Biochemist: The target is a tetratricopeptide repeat family protein from Eubacteriales: MLSKETRLDSFKLNIRNAVNSLQNNDFNNAKEHILSAIMANFNAAEPHNLFGIYYELQGNLGLARKHYRASICLNQTLECANRNLERVCMLKYVCSQEYIDYGEL

The starting nanobody, numbered sequentially along its chain, is: QVQLQESGGGLVQPGGSLRLSCAASGSISDFNIMGWYRQTPGNQRELVATINSERFKKYADSLKGRFTISRENAENTVYLQMNSLKPEDTAIYYCKYYGLDDDGAPLDYWGQGTQVTVSS

The two are predicted to dock like this:
Amino acid sequence: MLSKETRLDSFKLNIRNAVNSLQNNDFNNAKEHILSAIMANFNAAEPHNLFGIYYELQGNLGLARKHYRASICLNQTLECANRNLERVCMLKYVCSQEYIDYGEL
Amino acid sequence: QVQLQESGGGLVQPGGSLRLSCAASGSISDFNIMGWYRQTPGNQRELVATINSERFKKYADSLKGRFTISRENAENTVYLQMNSLKPEDTAIYYCKYYGLDDDGAPLDYWGQGTQVTVSS
């Protein structure tokens, strides 16, 4: 049986690994880590910001926006998700790694 | 707005097999995760297996190889094939659905649970 401390460490590690994977366009590993983080804490906002980025980088803006909204719903003060949602809703939208807000690690 | 219908539990001897199914109906989102957790008395529900809408699978490490999860997206139904069952697999097995509503809000639903008993 995993302790609370071990589960929290696993969650943070999955978030870190997901960010690294997304920054390297390793979408299979990113998906695995993001899903693991969601399953470790279904109330956490951070994995949904990262899933938004996952779908944005692959051109699925519908799911990207939905996940950014889920992140905001779970934590209304999470500025990274708000910035990402605002960006993908702009008429002059451009997808670029330099504009993506991965959040604080 | 999502309803889960579980089936396939029951009594089986050690070494036997069971197949659980869980059909989801209602407002099924294009992003969802479905699967099973199990619970023994006095313990928290533990992950058994999940499969998302893009068929990415995850298993509890201790169960990999004996259990296989699959899904039929056209019917929004997931299946858990359980082989080589052992007495320690005795538990209530709960179907879980996790998805997003039209506004992006996270929603999760649990089935009512189905008893799996492995005993000689």
């Amino acid at each position: 049986m995993l302790s609370k401390e071990t589960r929290l460490d696993s969650f943070k590690l999955n978030i870190r690994n997901a960010v690294n994977s997304l920054q390297n366009n390793d979408f299979n590993n990113a998906k695995e880590h993001i899903l693991s983080a969601i399953m470790a804490n279904f109330n956490a906002a951070e994995p949904h910001n990262l899933f938004g980025i996952y779908y944005e980088l692959q051109g699925n803006l519908g799911l990207a926006r939905k996940h950014y909204r889920a992140s905001i719903c779970l934590n209304q003060t999470l500025e990274c998700a708000n910035r990402n949602l605002e960006r993908v809703c702009m008429l002059k939208y451009v997808c670029s790694q330099e504009y993506i807000d991965y959040g604080e690690l | 707005q999502v309803q889960l219908q579980e089936s396939g539990g029951g009594l089986v001897q050690p070494g036997g097999s069971l197949r659980l199914s869980c059909a989801a109906s209602g407002s099924i989102s294009d992003f969802n995760i479905m699967g099973w957790y199990r619970q023994t008395p006095g313990n928290q529900r533990e992950l058994v297996a999940t499969i998302n809408s893009e068929r990415f699978k995850k298993y509890a490490d201790s169960l990999k190889g004996r259990f296989t999860i699959s899904r039929e997206n056209a019917e929004n139904t997931v299946y858990l094939q359980m082989n080589s069952l052992k007495p320690e697999d005795t538990a209530i097995y709960y179907c879980k659905y996790y998805g997003l509503d039209d506004d992006g809000a996270p929603l999760d639903y649990w089935g009512q649970g189905t008893q799996v008993t492995v005993s000689s």

All the structures and binding effects discussed here are computed predictions, not laboratory measurements.

What does P106L do, in the binder's CDR3?

Structural biologist: It scores far below the starting design. Pro106 rests against the target's Cys73 and Leu74, but with leucine no reliable binding pose emerges. Both are nonpolar, so proline's compact ring or its hold on the loop backbone probably matters.

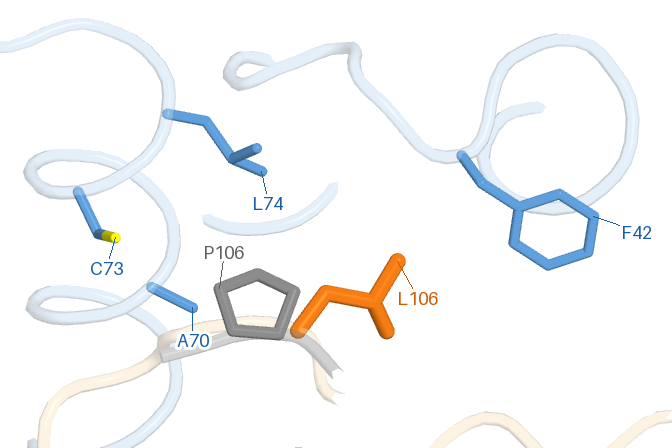
P106L overlaid on the earlier pose near the target's Cys73 and Leu74, with the old side chain gray, the new one orange and target residues blue. In every panel, a dashed line is a polar contact in that particular model; the text counts only contacts that most of the models share.

Biochemist: And N52G/D103W, in CDR2 and CDR3?

Structural biologist: Predicted binding is stronger, and this mutant becomes the parent. Trp103 keeps the aspartate's backbone hydrogen bond to the target's Arg69 and adds packing against it, as suits a broad ring beside arginine. Position 52 only grazes the target, at Leu35 before and Met39 after. The binder's Phe31 and Ile33 gain contact with target Ile38, though its Glu54 loses a hydrogen bond to target Tyr55. Neither substitution can be credited alone.

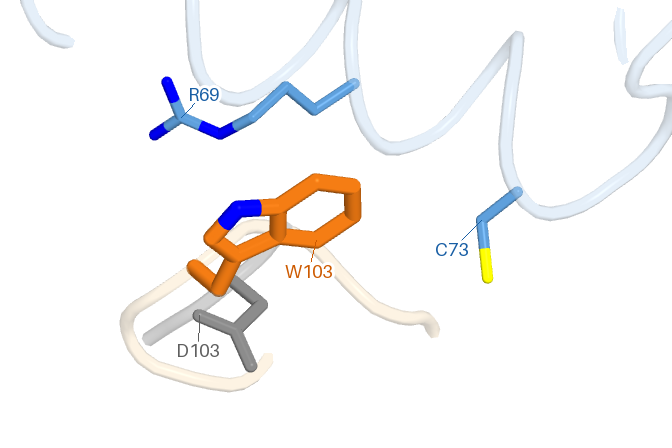
D103W beside the target's Arg69 and Cys73.

Biochemist: What about Y98V in CDR3?

Structural biologist: It scores far below the parent. Tyr98 lies against the target's Ile38 and Phe42 and hydrogen-bonds to His48 and the Phe42 backbone. Valine has neither the reach nor the hydroxyl, which may be why the mutant has no dependable pose.

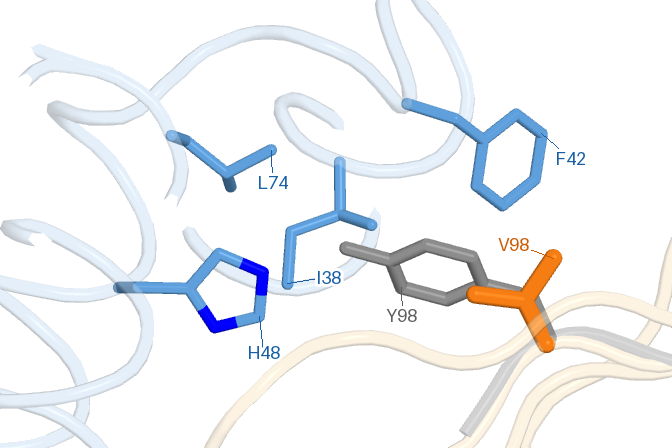
Y98V overlaid on the earlier pose, with the target's Ile38, Phe42 and His48.

Biochemist: Suppose two CDR3 aspartates turn aromatic, with D101Y/D102F.

Structural biologist: Predicted binding is much weaker. Both aspartates only brush the target's Lys66, whereas Tyr101 packs against its Ala70 and Phe102 against Lys66. But the binder shifts, and its Tyr98 loses both hydrogen bonds. The new packing apparently fails to make up for that disturbance.

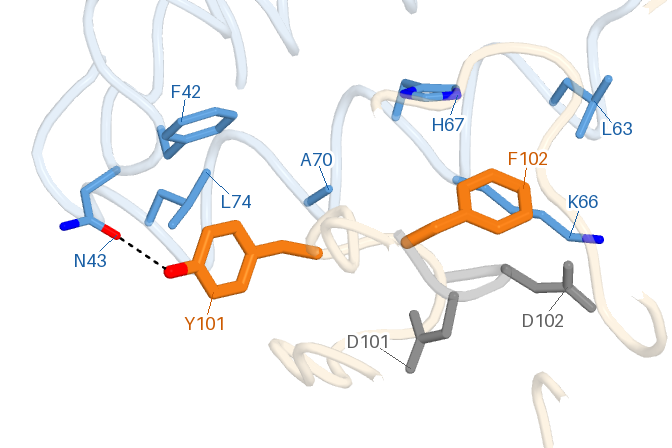
D101Y/D102F near the target's Lys66 and Ala70, with the old binder overlaid on the new pose.

Biochemist: How does D102P/G104N fare in the same loop?

Structural biologist: It scores well below the parent, with no credible pose. The binder's Asp102 and Gly104 make only light contact around the target's Lys66 and Arg69. Adding a proline and removing a glycine both restrict the backbone, so either might distort the loop.

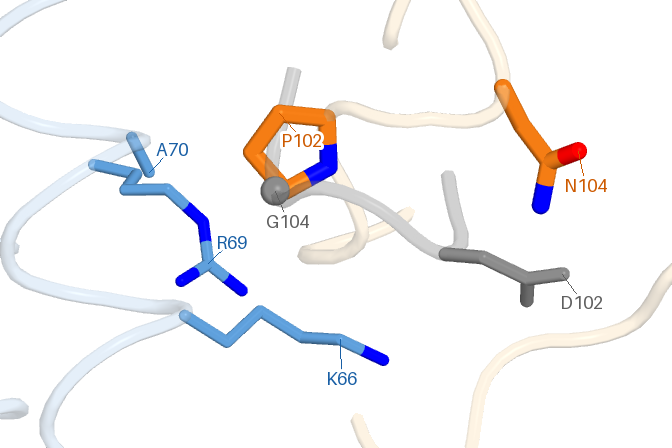
D102P/G104N overlaid on the earlier pose beside the target's Lys66, Arg69 and Ala70.

Biochemist: And G104K by itself?

Structural biologist: Predicted binding is far weaker, and the complex has no well-defined arrangement. Gly104 skims the target's Lys66, Arg69 and Ala70. Lysine would bring a long, positive side chain beside two positive residues, so repulsion or crowding is plausible.

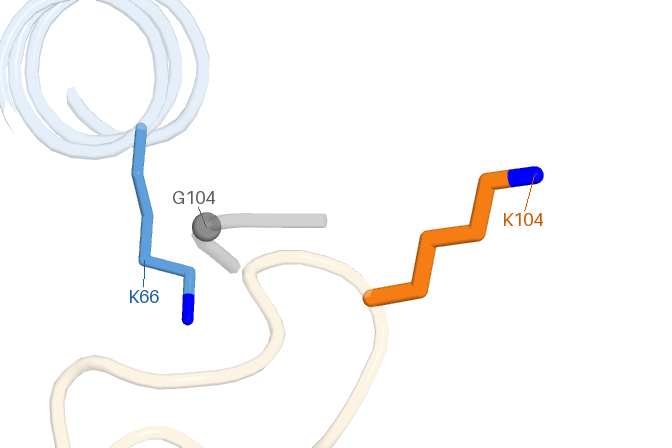
G104K overlaid on the earlier pose beside the target's Lys66.

Biochemist: What happens with R55K in CDR2?

Structural biologist: It scores above the parent and replaces it. Arg55 forms a salt bridge with the target's Glu32, while Lys55 keeps the charge but makes no consistent target contact in this prediction. Elsewhere, the binder's Lys96 regains a contact with target Phe42. These changes don't clearly explain the improvement.

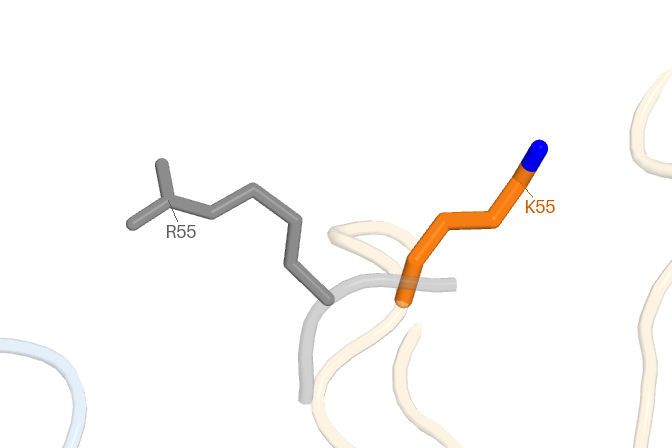
R55K, with the old binder overlaid on the new pose and no target residue close enough to be drawn.

Biochemist: What about F31I/F56V, in CDR1 and CDR2?

Structural biologist: Predicted binding is stronger, so the pair is carried forward. Ile31 keeps phenylalanine's contacts with the target's Phe51 and His67, trading His48 for Tyr55. Val56 still meets the target's Glu32, Leu35 and Met39, and adds Ser36. The binder's Asp30 now hydrogen-bonds to target Tyr55 and packs against it and Leu63, while its Thr50 and Lys58 lose packing on target Met39. Smaller branched side chains may seat better against these helices, though their contributions can't be separated.

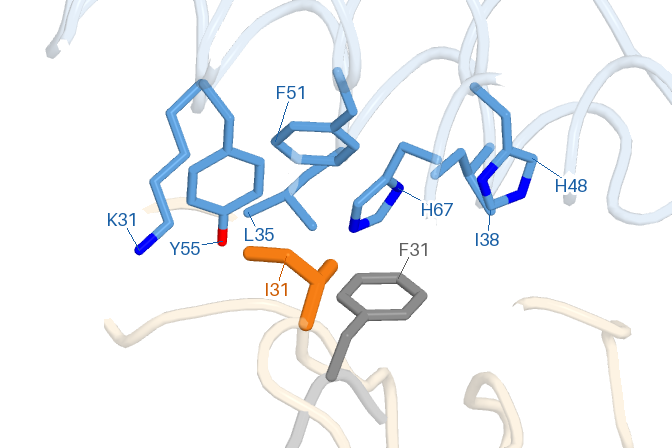
F31I among the target's His48, Phe51, Tyr55 and His67.

Biochemist: How about S53A/Y98L, in CDR2 and CDR3?

Structural biologist: That mutant scores far below the parent and finds no reliable pose. Ser53 only grazes the target's Leu35, while Tyr98 engages its Ile38, Phe42 and His48. Leucine cannot supply tyrosine's hydrogen bond to His48. Given the valine result, I suspect position 98, without excluding an effect of Ala53.

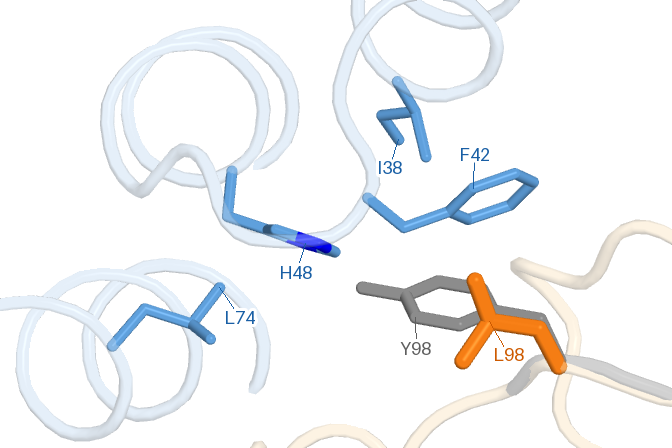
Y98L overlaid on the earlier pose near the target's Ile38, Phe42 and His48.

Biochemist: And T50F/S53I, both in CDR2?

Structural biologist: Predicted binding is much weaker. The original threonine and serine hardly reach the target, whereas Phe50 packs against its Leu35 and Met39, and Ile53 against Leu35 and Phe51. The chemistry matches, yet the pose moves and the binder's Asp30 loses its hold on target Tyr55 and Leu63. The extra bulk may push the binder out of place.

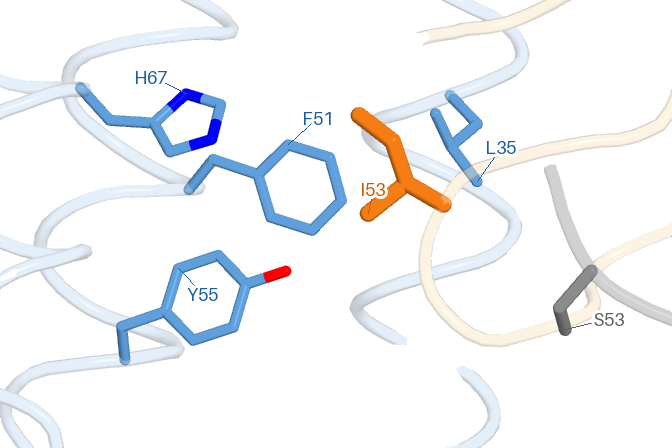
S53I near the target's Leu35 and Phe51, with the old binder overlaid on the new pose.

Biochemist: What comes of V56G/P106I, in CDR2 and CDR3?

Structural biologist: It scores far below the parent, without a trustworthy pose. Glycine removes the side chain that covers the target's Glu32, Leu35, Ser36 and Met39, and isoleucine replaces the proline against its Cys73 and Leu74. Either loss could be enough.

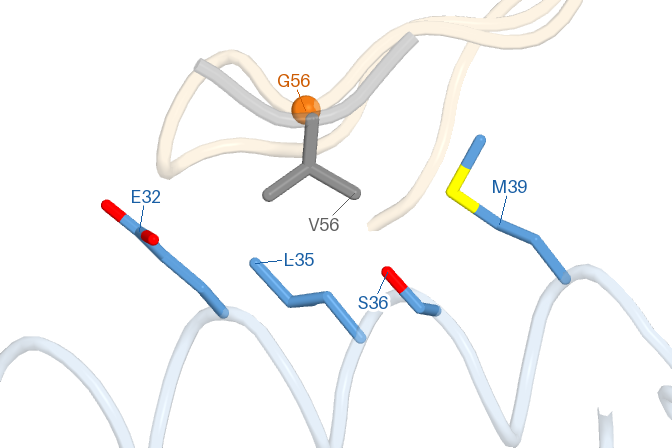
V56G overlaid on the earlier pose, with the target's Glu32, Leu35, Ser36 and Met39.

Biochemist: And S29R/G104E, in CDR1 and CDR3?

Structural biologist: Predicted binding is weaker. Glu104 turns glycine's light touch into packing against the target's Lys66 and a salt bridge with its Arg69. Arg29 makes no lasting contact, where serine brushed Lys66. Meanwhile the binder's Asp30 loses its salt bridge to target Lys66 and its hydrogen bond to His67. The new charge pair may not repay those losses.

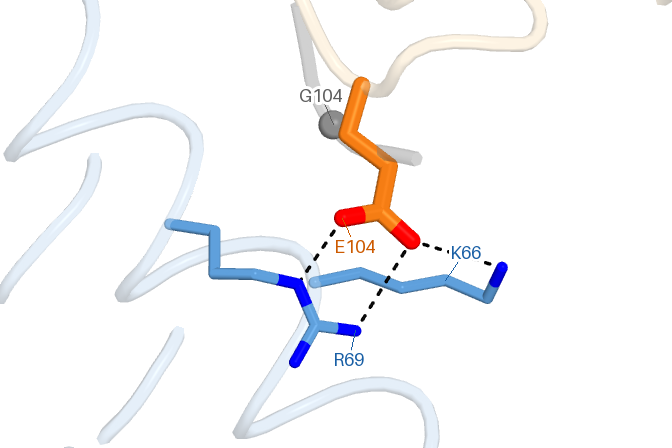
G104E beside the target's Lys66 and Arg69.

Biochemist: What does Y98L/L100K do in CDR3?

Structural biologist: It scores well below the parent, and no convincing pose remains. Besides giving up Tyr98's ring and hydroxyl, it replaces a leucine nestled against the target's Lys66, His67 and Ala70. A positive charge seems ill-suited there, but every mutant lacking Tyr98 has lost its pose, so Lys100's share is unknown.

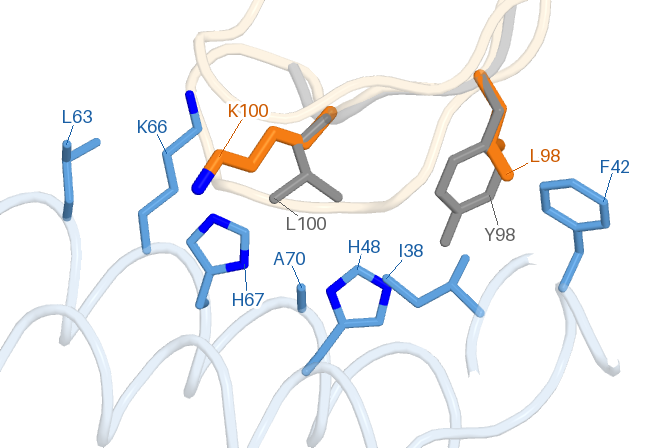
Y98L/L100K overlaid on the earlier pose, with the target's Phe42, His48, Lys66, His67 and Ala70.

Biochemist: How does G52D/K96I, in CDR2 and CDR3, compare?

Structural biologist: Predicted binding is far weaker. Where glycine skims the target's Leu35 and Met39, Asp52 packs against Leu35 and forms a salt bridge with its Lys31. Ile96 packs against target Phe42, which lysine only grazes. However, the binder shifts and its Asp30 loses target Tyr55 and Leu63, suggesting that the new contacts come with a poorer overall fit.

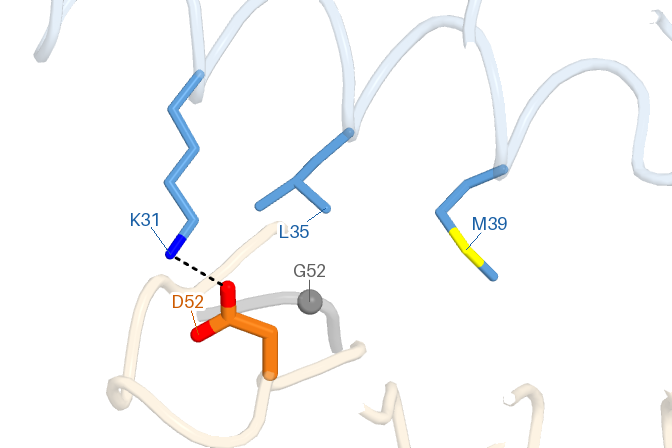
G52D near the target's Lys31, Leu35 and Met39.

Biochemist: And K96W/G104S, both in CDR3?

Structural biologist: It scores about level with the parent, which stays. Trp96 packs against the target's Phe42. Ser104 firms up glycine's contacts with target Lys66, Arg69 and Ala70 and hydrogen-bonds to the Lys66 backbone. The binder's Trp103, though, loses both its interactions with Arg69, so gains and losses may cancel.

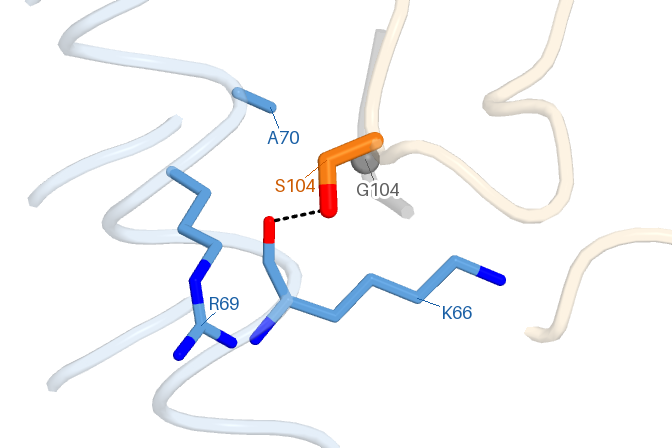
G104S beside the target's Lys66, Arg69 and Ala70.

Biochemist: What about G52V alone, in CDR2?

Structural biologist: Predicted binding is much weaker. Valine packs against the target's Leu35 and Met39, which glycine only brushes. But the binder's Val56 loses target Leu35, its Ile31 loses target Tyr55, and its Lys58 loses a hydrogen bond to the Met39 backbone. A side chain here probably acts as a wedge, which would also fit the aspartate result and the earlier gain when asparagine was removed.

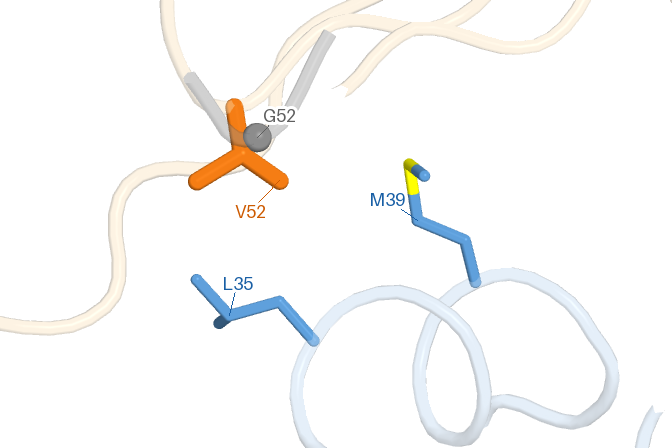
G52V beside the target's Leu35 and Met39.

Biochemist: And S53L/G104A, in CDR2 and CDR3?

Structural biologist: It scores far below the parent. Leu53 reaches the target's Phe51, where serine only grazed Leu35, and Ala104 presses more closely than glycine on its Lys66, Arg69 and Ala70. The binder's Ile31 loses Phe51, and its Asp30 loses the Lys66 salt bridge. Leucine may be displacing Ile31, but neither substitution is isolated.

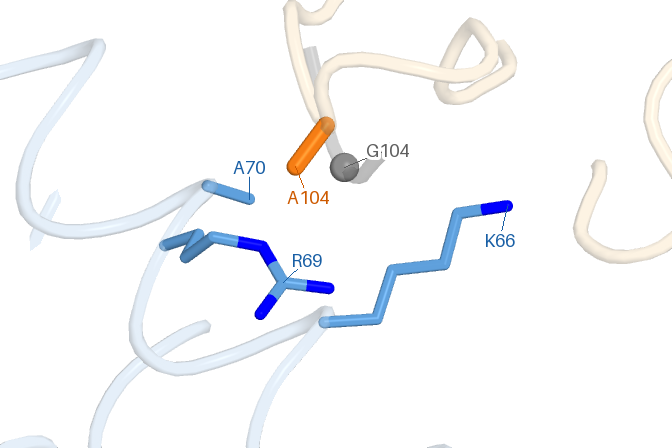
G104A beside the target's Lys66, Arg69 and Ala70.

Biochemist: Which design comes out best overall?

Structural biologist: The one carrying F31I/N52G/R55K/F56V/D103W. Its predicted binding is far stronger than the starting design's, and its interface is modelled with confidence. Its sequence is: QVQLQESGGGLVQPGGSLRLSCAASGSISDINIMGWYRQTPGNQRELVATIGSEKVKKYADSLKGRFTISRENAENTVYLQMNSLKPEDTAIYYCKYYGLDDWGAPLDYWGQGTQVTVSS

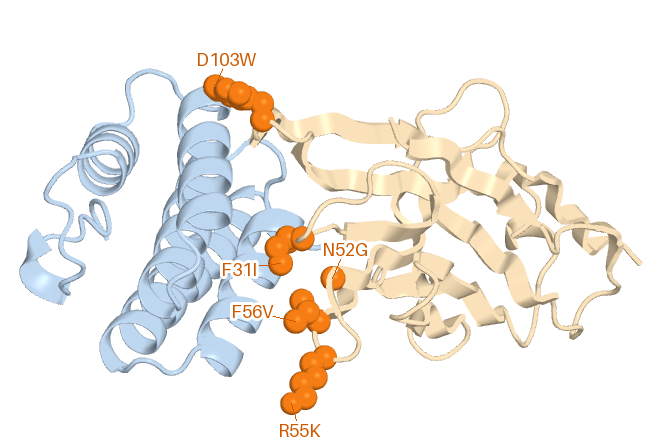
The whole final complex, with the target pale blue, the binder pale orange and the side chains that differ from the start as orange spheres.

Biochemist: So what does this target want from a binder?

Structural biologist: The predictions favor closely fitted nonpolar packing on its helices, supported by a few polar bonds. In CDR3, that means Tyr98's ring and hydroxyl at the target's Ile38, Phe42 and His48, Leu100 against Lys66, His67 and Ala70, Trp103 on Arg69, and Pro106 on Cys73 and Leu74.

In CDR1, they favor an acidic Asp30 bonding to the target's Tyr55, His67 and Lys66, with Ile31 on Phe51 and Ile33 on Leu35, Ile38, Met39 and Phe42. In CDR2, compact Val56 covers the target's Leu35 and Met39, and Lys58 bonds to the Met39 backbone. The binder's Lys55 does form a salt bridge with target Glu32 in the final model, though that contact varies between predictions.

They argue against replacing the binder's Tyr98 or Pro106 with aliphatic side chains, filling the space at Gly52, or putting lysine at 104, where glycine or perhaps serine suits. Added bulk at 50, 53, 101 and 102 also fares poorly, though only in paired substitutions. Above all, they disfavor new contacts that cost Asp30 or Tyr98 their existing bonds.